# Designing a minibinder against adenine phosphoribosyltransferase

This site on adenine phosphoribosyltransferase poses a mixed chemical problem. An N-terminal strand offers backbone hydrogen bonds flanked by hydrophobic side chains, while the neighbouring helix scatters acids and bases among small nonpolar patches. A binder has to cover the greasy parts without stranding the charges. All structures and binding outcomes described here are computed, and none is measured.

Target sequence: MIFDEFSIKTLIRPVPDFPRPGVIFRDITPLFQSPKALRMVADSFIQRYVEADFTHIGALDARGFLVGSILAYELNKPLVLFRKQGKLPADVLSQAYCTEYGEAHLEIHADSLCEGDSVLLFDDLIATGGTLLAAAQLVRRMRASIHEAAAIIDLPELGGSQKLQDIGIPTFTLTAFELSDR

Starting 72-residue minibinder: MEDFNNMTLEELIEFAKKRAKETKLPRFTIEVPEKDGKPAAFLNVRIERDPKTGELTVRDFLRVLGGPMVRV

Structure prediction before any mutation:
């Protein structure tokens, strides 16, 4: 079998008009239900990063934790969690960001990063980029750097990947959906 | 139809190089399925193309199921 970005697309369920009319939700849960597909997706990131020189993997709440934890395990890197407000115990650093539903906050443990650390940010998809931009701001506020922002899916017409690139953060994704896609 | 179970590693690497030249994709994975007590294996192929020269660089990373990923 040959597995490529079109194979990944076949495992992503389009859900029309979810959560509201005119939106196509990209449901990645069928990918996780296939042990072969999950392995191949994770290995696509592992092959990219096995020779990379970053210090930490930062996974975003909650779907970023799934593949992000696999990467941290396989690459032998510390895993740092970025969580929605109120989910982390102990001392946190917080960053506000805008959503379509108003202001939200992203948190990281205040002792998770040190100056000079380099973070691979990981999430399931890049849409508007709000959460990833907030995570990047938290990393930079802790005087660390971002190696790359990685995800399974890019939705480039929503602008998130461009916004990340505009502030000096390279992006990497395995596949992308355009508005013209089904 | 390709029978990857009948290829040596060297033949599989050469097949991957040939396919890399035929595709515009930046990556693909070849699964060699489990057969006759041999575990499944996965050749992860990374392709970089110089946008100015068209020069192709192909890197291969092998994983035998249950084992580590190894550059080959």
């Amino acid at each position: 079998m040959i597995f490529d970005e079109f194979s990944i697309k076949t495992l992503i369920r389009p859900v029309p008009d979810f959560p509201r009319p005119g939106v196509i939700f990209r449901d990645i849960t069928p990918l996780f239900q296939s042990p072969k597909a999950l392995r191949m997706v994770a290995d696509s990131f592992i092959q990219r990063y096995v020779e990379a020189d970053f210090t930490h993997i930062g996974a975003l709440d909650a779907r970023g934790f799934l593949v992000g934890s696999i990467l941290a395990y396989e690459l032998n890197k510390p895993l740092v969690l970025f969580r929605k407000q109120g989910k982390l115990p102990a001392d946190v650093l917080s960053q506000a960001y805008c959503t379509e539903y108003g202001e939200a906050h992203l948190e990281i443990h205040a002792d998770s990063l040190c100056e000079g650390d380099s973070v691979l940010l990981f999430d399931d998809l890049i849409a508007t980029g709000g959460t990833l931009l907030a995570a990047a701001q938290l990393v930079r506020r802790m005087r660390a750097s971002i190696h790359e922002a990685a995800a399974i899916i890019d939705l480039p017409e929503l602008g998130g990947s461009q916004k990340l690139q505009d502030i000096g953060i390279p992006t990497f994704t395995l596949t992308a959906f355009e508005l013209s896609d089904r | 139809m390709e029978d990857f179970n009948n290829m040596t590693l060297e033949e599989l690497i050469e097949f991957a190089k040939k396919r890399a030249k035929e595709t515009k994709l930046p990556r693909f994975t070849i699964e060699v399925p489990e057969k006759d007590g041999k575990p499944a294996a996965f050749l992860n192929v990374r392709i970089e193309r110089d946008p100015k020269t068209g020069e192709l660089t192909v890197r291969d990373f092998l994983r035998v199921l249950g084992g580590p990923m190894v550059r080959v």

The binder's first strand pairs with target M1 and F3, and its second and third strands lie across the helix. Each trial edits the binder and is compared with the baseline, the best design up to that point.

## Trial 1: I30L

Binder I30, in the first strand, only grazes target M1 and I2. Against the baseline, I30L likely loses heavily on binding and is dropped. The variant cannot be placed reliably, so its contacts are unknown. Leucine lacks isoleucine's β-branch, which may help keep this strand extended.

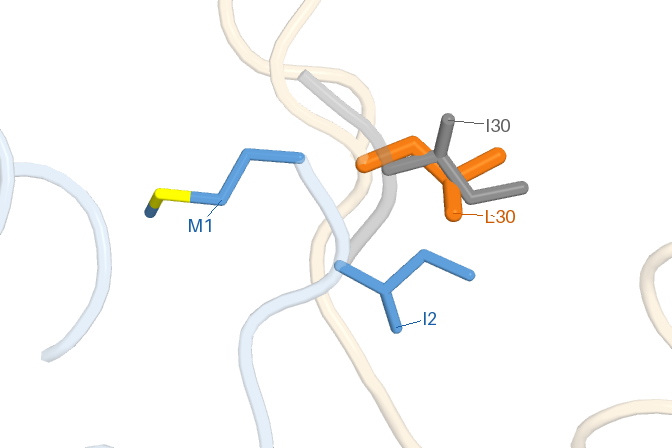
I30L laid onto the earlier design's pose near target M1 and I2, with the old side chain gray, the new one orange and target residues blue. Only one of the repeated predictions is pictured each time, with dashes for its possible hydrogen bonds; a bond that most other predictions lack is treated as absent in the text.

## Trial 2: R27W

Binder R27, earlier in that strand, lies against target F172 and L174 and hydrogen-bonds to the latter's backbone. With R27W applied, binding is presumably much enhanced, and this becomes the baseline. Tryptophan keeps both neighbours and adds target F3, D4, E5, I8 and S44. The broad indole probably fills space that the slender, charged arginine leaves open.

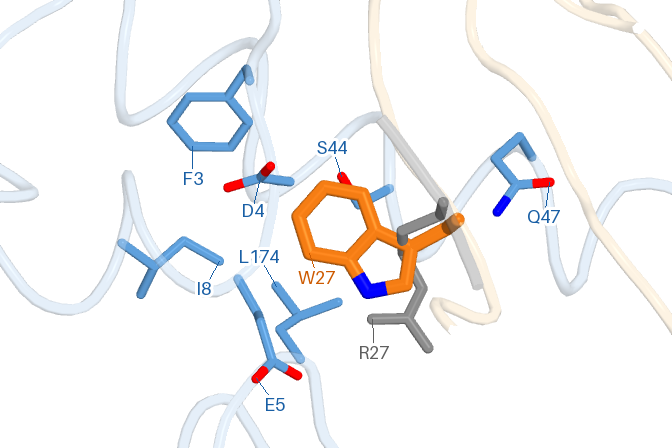
R27W among target F3, D4, E5, I8, S44, Q47 and L174.

## Trial 3: A41K+F42Y

In the binder's second strand, A41 has no lasting target contact and F42 rests on target R39 and M40. With A41K+F42Y, predicted binding holds steady, and the baseline stays. The lysine finds no partner and the tyrosine covers the same residues, so the hydroxyl seems to add little.

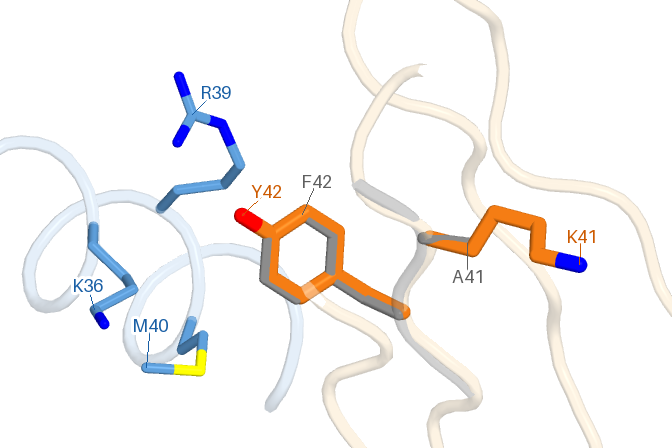
A41K+F42Y with target K36, R39 and M40.

## Trial 4: F15I+R19L+R46E

Binder F15 and R19, in the first helix, touch target I2. Second-strand R46 hydrogen-bonds to target Q47 and pairs with target E51. F15I+R19L+R46E seems to diminish affinity sharply and is discarded. Both helix positions largely let go, and the glutamate trades the arginine's partners for a salt bridge to target R48. Either loss could be responsible.

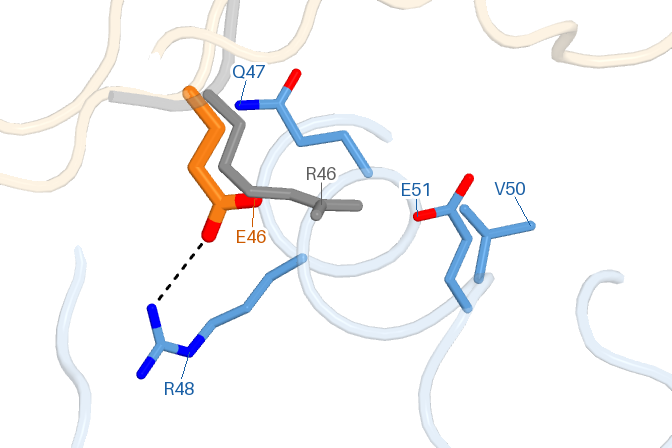
R46E with target Q47, R48, V50 and E51.

## Trial 5: F42Y+D60I+L65E

Binder F42 covers target R39 and M40, third-strand D60 has no steady partner, and loop residue L65 leans on target R39. Against the baseline, F42Y+D60I+L65E likely wins on binding, and all three edits carry forward. The tyrosine keeps the ring's contacts, the isoleucine stays off the target, and the glutamate adds a salt bridge to target R39. That charge pair is the plausible gain, though it is not isolated.

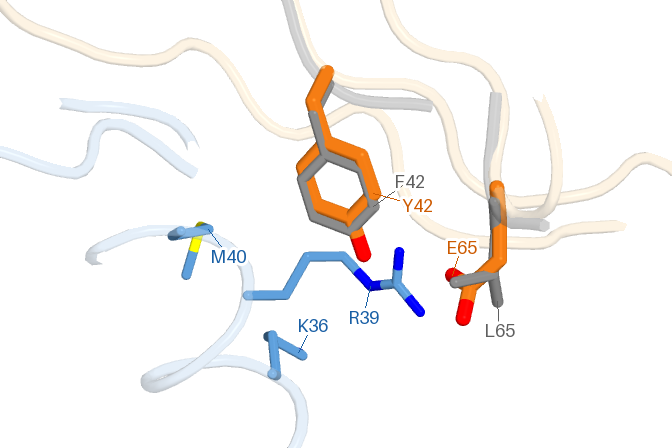
F42Y+L65E with target K36, R39 and M40.

## Trial 6: F4Q+F61S+M69F

Binder loop residue F4 covers target M1 and I2, third-strand F61 meets target Q47, V50 and E51, and loop residue M69 meets target D43, I46 and Q47. With F4Q+F61S+M69F applied, binding is presumably greatly reduced, so none is kept. The new phenylalanine retains methionine's partners, but glutamine only brushes its own, and serine holds just target Q47. Lost aromatic coverage may outweigh serine's new hydrogen bond.

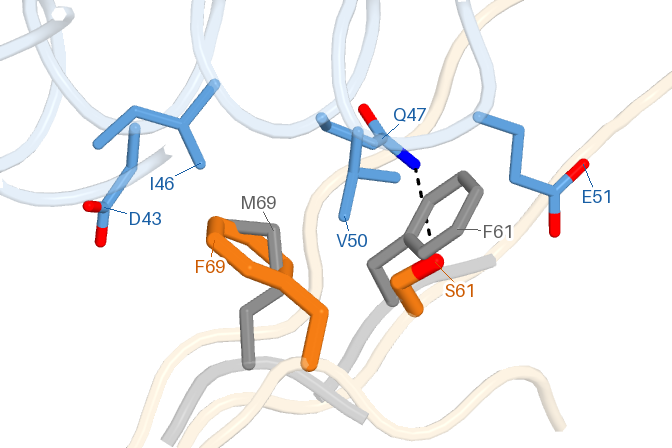
F61S+M69F with target D43, I46, Q47, V50 and E51.

## Trial 7: E31V+P33E

First-strand E31 pairs its backbone with target M1 and its charge with target K36, while binder P33, in the following loop, makes no regular contact. With E31V+P33E, predicted binding deteriorates badly, and the baseline stands. Valine keeps the backbone bond and reaches target M40, binder E34 takes over the salt bridge, and the new glutamate stays free. These contacts hardly explain the drop; removing proline may loosen the loop.

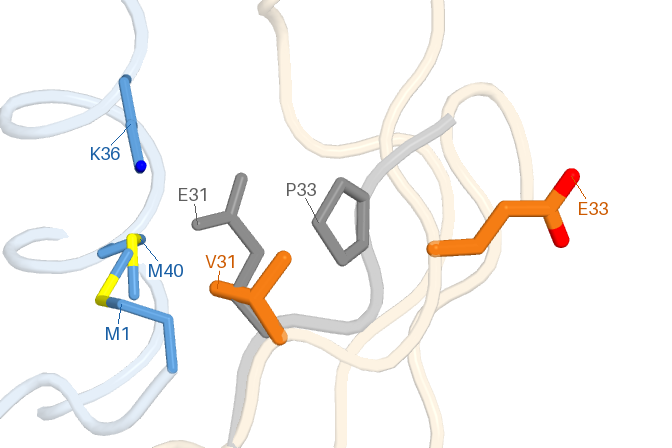
E31V+P33E with target M1, K36 and M40.

## Trial 8: F4L+R59F

Binder F4 sits on target M1 and I2, and third-strand R59 skims target E51. F4L+R59F seems to diminish affinity and is set aside. Leucine only brushes target M1, the new phenylalanine finds no partner, and binder R46 loses its bridge to target E51. Both thinner packing and the lost charge pair could contribute.

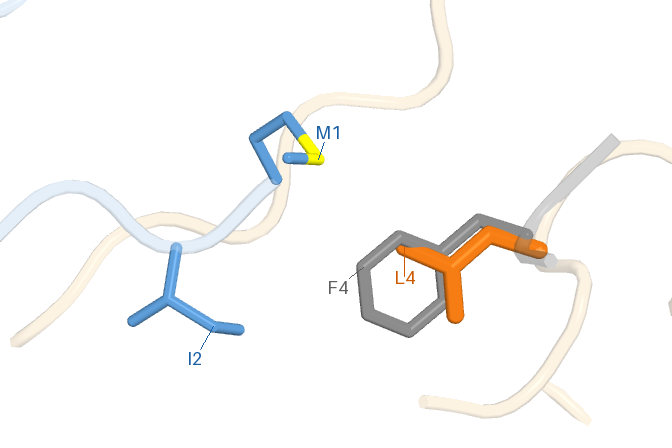
F4L beside target M1 and I2.

## Trial 9: I30W

In the current baseline, binder I30 rests against target I2. I30W likely loses on binding by a wide margin and is rejected. Tryptophan still touches that residue, but binder F4 loses both target M1 and I2. The bulky ring, with no β-branch, probably disturbs the strand and its neighbours.

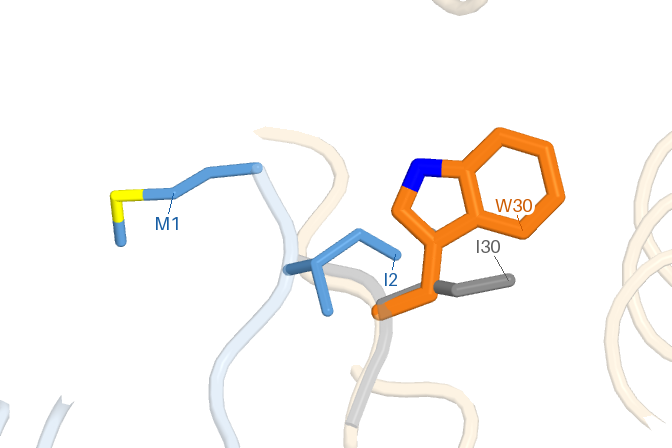
I30W beside target M1 and I2.

## Trial 10: F4L+M69P

Binder F4 contacts target M1 and I2, while binder M69 spans target D43, I46 and Q47. With F4L+M69P applied, binding is presumably far weaker, and neither edit stays. Leucine keeps only target I2, proline shifts to target I46 and V50, and binder R46 again loses its salt bridge. Proline may reshape the loop, but its share of the loss is uncertain.

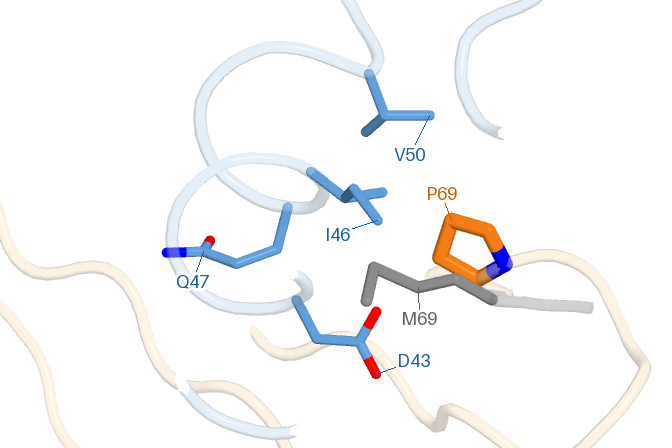
M69P with target D43, I46, Q47 and V50.

## Trial 11: V45I+R46I

In the binder's second strand, V45 grazes target Q47, and R46 engages target Q47, R48 and E51. With V45I+R46I, predicted binding deteriorates, leaving the baseline unchanged. Binder I45 gains a backbone hydrogen bond to target Q47, while binder I46 merely leans on that glutamine. Losing arginine's hydrogen bonds and salt bridge is the likely cost.

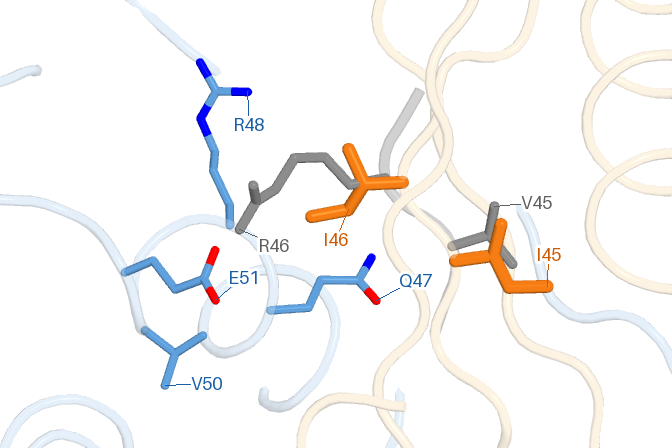
V45I+R46I with target Q47, R48, V50 and E51.

## Trial 12: L25I+Y42M

Binder L25, in the loop before the first strand, lies along target D4, E5 and F6, and binder Y42 covers target R39 and M40. L25I+Y42M seems to diminish affinity severely and is dropped. Isoleucine just grazes target D4, methionine retains only target M40, and binder R46 loses its salt bridge. Both replacements are hydrophobic, so shape is probably what matters.

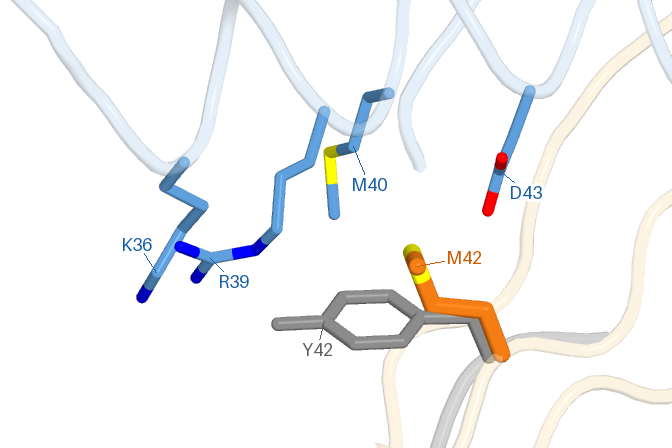
Y42M with target K36, R39, M40 and D43.

## Trial 13: L25Y+E65L

Binder L25 again starts against target D4, E5 and F6, and binder E65 pairs with target R39. Against the baseline, L25Y+E65L likely loses heavily on binding and is not retained. Tyrosine keeps target E5 but moves onto target T173 through A176, and leucine touches target R39 without balancing its charge. The displaced packing, the missing salt bridge or both may be to blame.

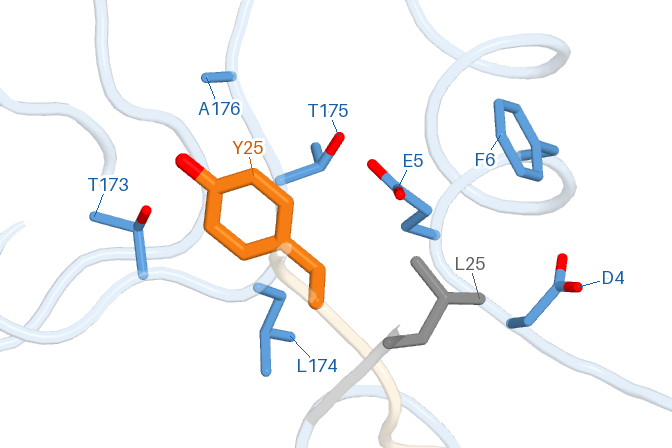
L25Y with target D4 through F6 and T173 through A176.

## Trial 14: R71Y

Binder R71, near the C-terminus, forms a salt bridge with target E51. With R71Y applied, binding is presumably reduced, so arginine stays. Tyrosine makes no lasting contact, and binder F61 also slips off target E51. Binder R59 picks up the salt bridge, apparently without fully compensating.

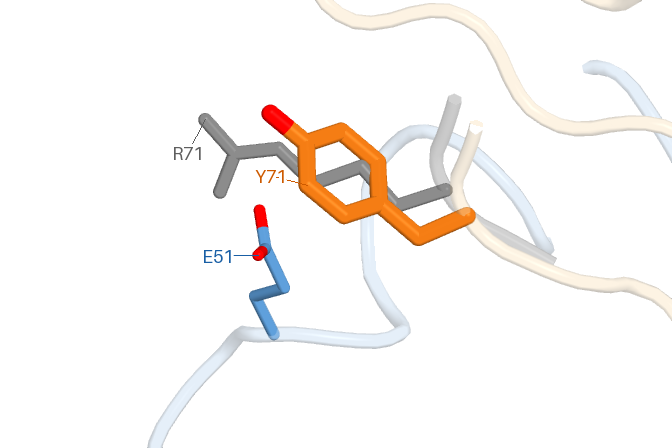
R71Y with target E51.

## Trial 15: Y42T+V45P+R59M

Binder Y42 rests on target R39 and M40, while binder V45 and R59 skim target Q47 and E51, respectively. With Y42T+V45P+R59M, predicted binding deteriorates, and the baseline is retained. Threonine reaches only target M40, proline remains marginal, methionine has no partner, and binder R46 loses its salt bridge. The missing ring and a proline within a strand are both plausible causes.

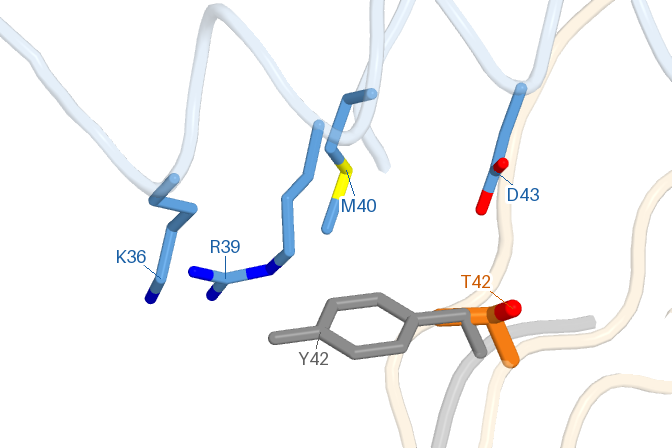
Y42T with target K36, R39, M40 and D43.

## Trial 16: I30V

Binder I30 contacts target I2 from the pairing strand. I30V seems to leave affinity intact, and the baseline keeps isoleucine. Valine preserves the contact. Set beside leucine and tryptophan, this suggests that the position needs a compact, β-branched side chain.

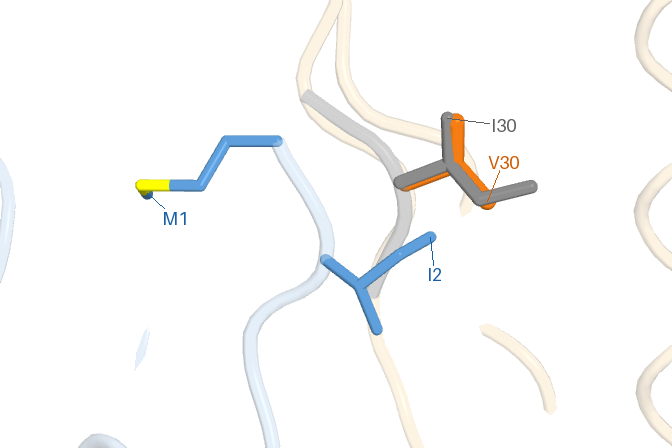
I30V beside target M1 and I2.

## Trial 17: E31L+A41K

Binder E31 shares a backbone hydrogen bond with target M1 and a salt bridge with target K36, while binder A41 has no steady partner. With E31L+A41K, predicted binding improves, and both edits join the baseline. Leucine gives up the salt bridge but keeps the backbone bond and covers target M1, K36 and M40. Lysine again makes no regular contact, so hydrophobic burial by leucine is the likelier explanation, though unproven. Valine in trial 7 misses target K36, but that comparison is clouded by P33E.

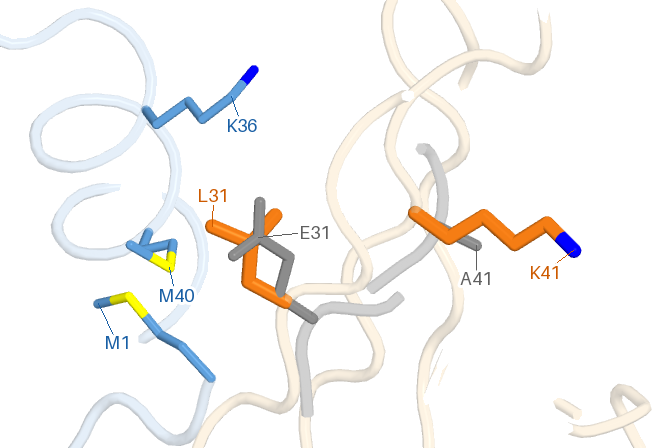
E31L+A41K with target M1, K36 and M40.

## Trial 18: T29V

First-strand T29 pairs its backbone with target F3 and touches target M40. T29V seems to diminish affinity greatly and is discarded. Valine keeps both interactions and adds packing against target F3, so the local contacts do not explain the loss. Elsewhere, binder V45 and R46 lose the hydrogen bonds from their backbones to target Q47, hinting that the hydroxyl helps position the sheet.

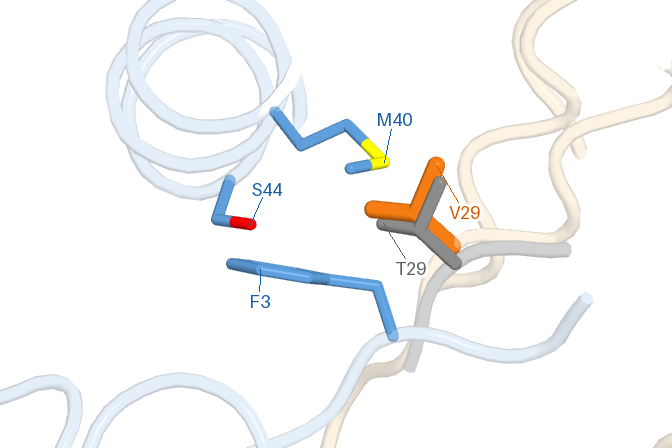
T29V with target F3, M40 and S44.

## What this target wants from a binder

The best design carries R27W+E31L+A41K+F42Y+D60I+L65E. It is predicted to bind far better than the start, with a confidently modelled interface.

Final sequence: MEDFNNMTLEELIEFAKKRAKETKLPWFTILVPEKDGKPAKYLNVRIERDPKTGELTVRIFLRVEGGPMVRV

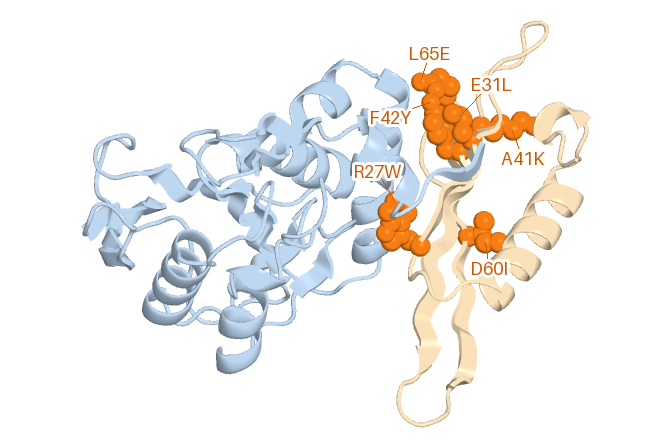
The final complex, with the target pale blue, the binder pale orange and side chains that differ from the start as orange spheres.

The predictions favor a strand that pairs with target F3 and M1 through binder positions 29 and 31. Along it they favor tryptophan at 27, the clearest single gain, threonine at 29, and isoleucine or valine at 30. Combined edits more tentatively support leucine at binder positions 25 and 31, methionine at 69, and aromatic rings at 4, 42 and 61 to cover the target's N-terminus and helix.

Around that core they favor complementary charges: binder R46 and R71 facing target E51, and probably binder E65 facing target R39 and K36. Binder R63 pairs with target D43 and E74, though no trial tests it.

The changes to avoid, by these predictions, are leucine or tryptophan at binder position 30, valine at 29, and replacing either of the arginines at 46 and 71. Variants that remove the rings at 4, 42 or 61, or put proline at 45 or 69, also fare poorly, though always alongside other edits.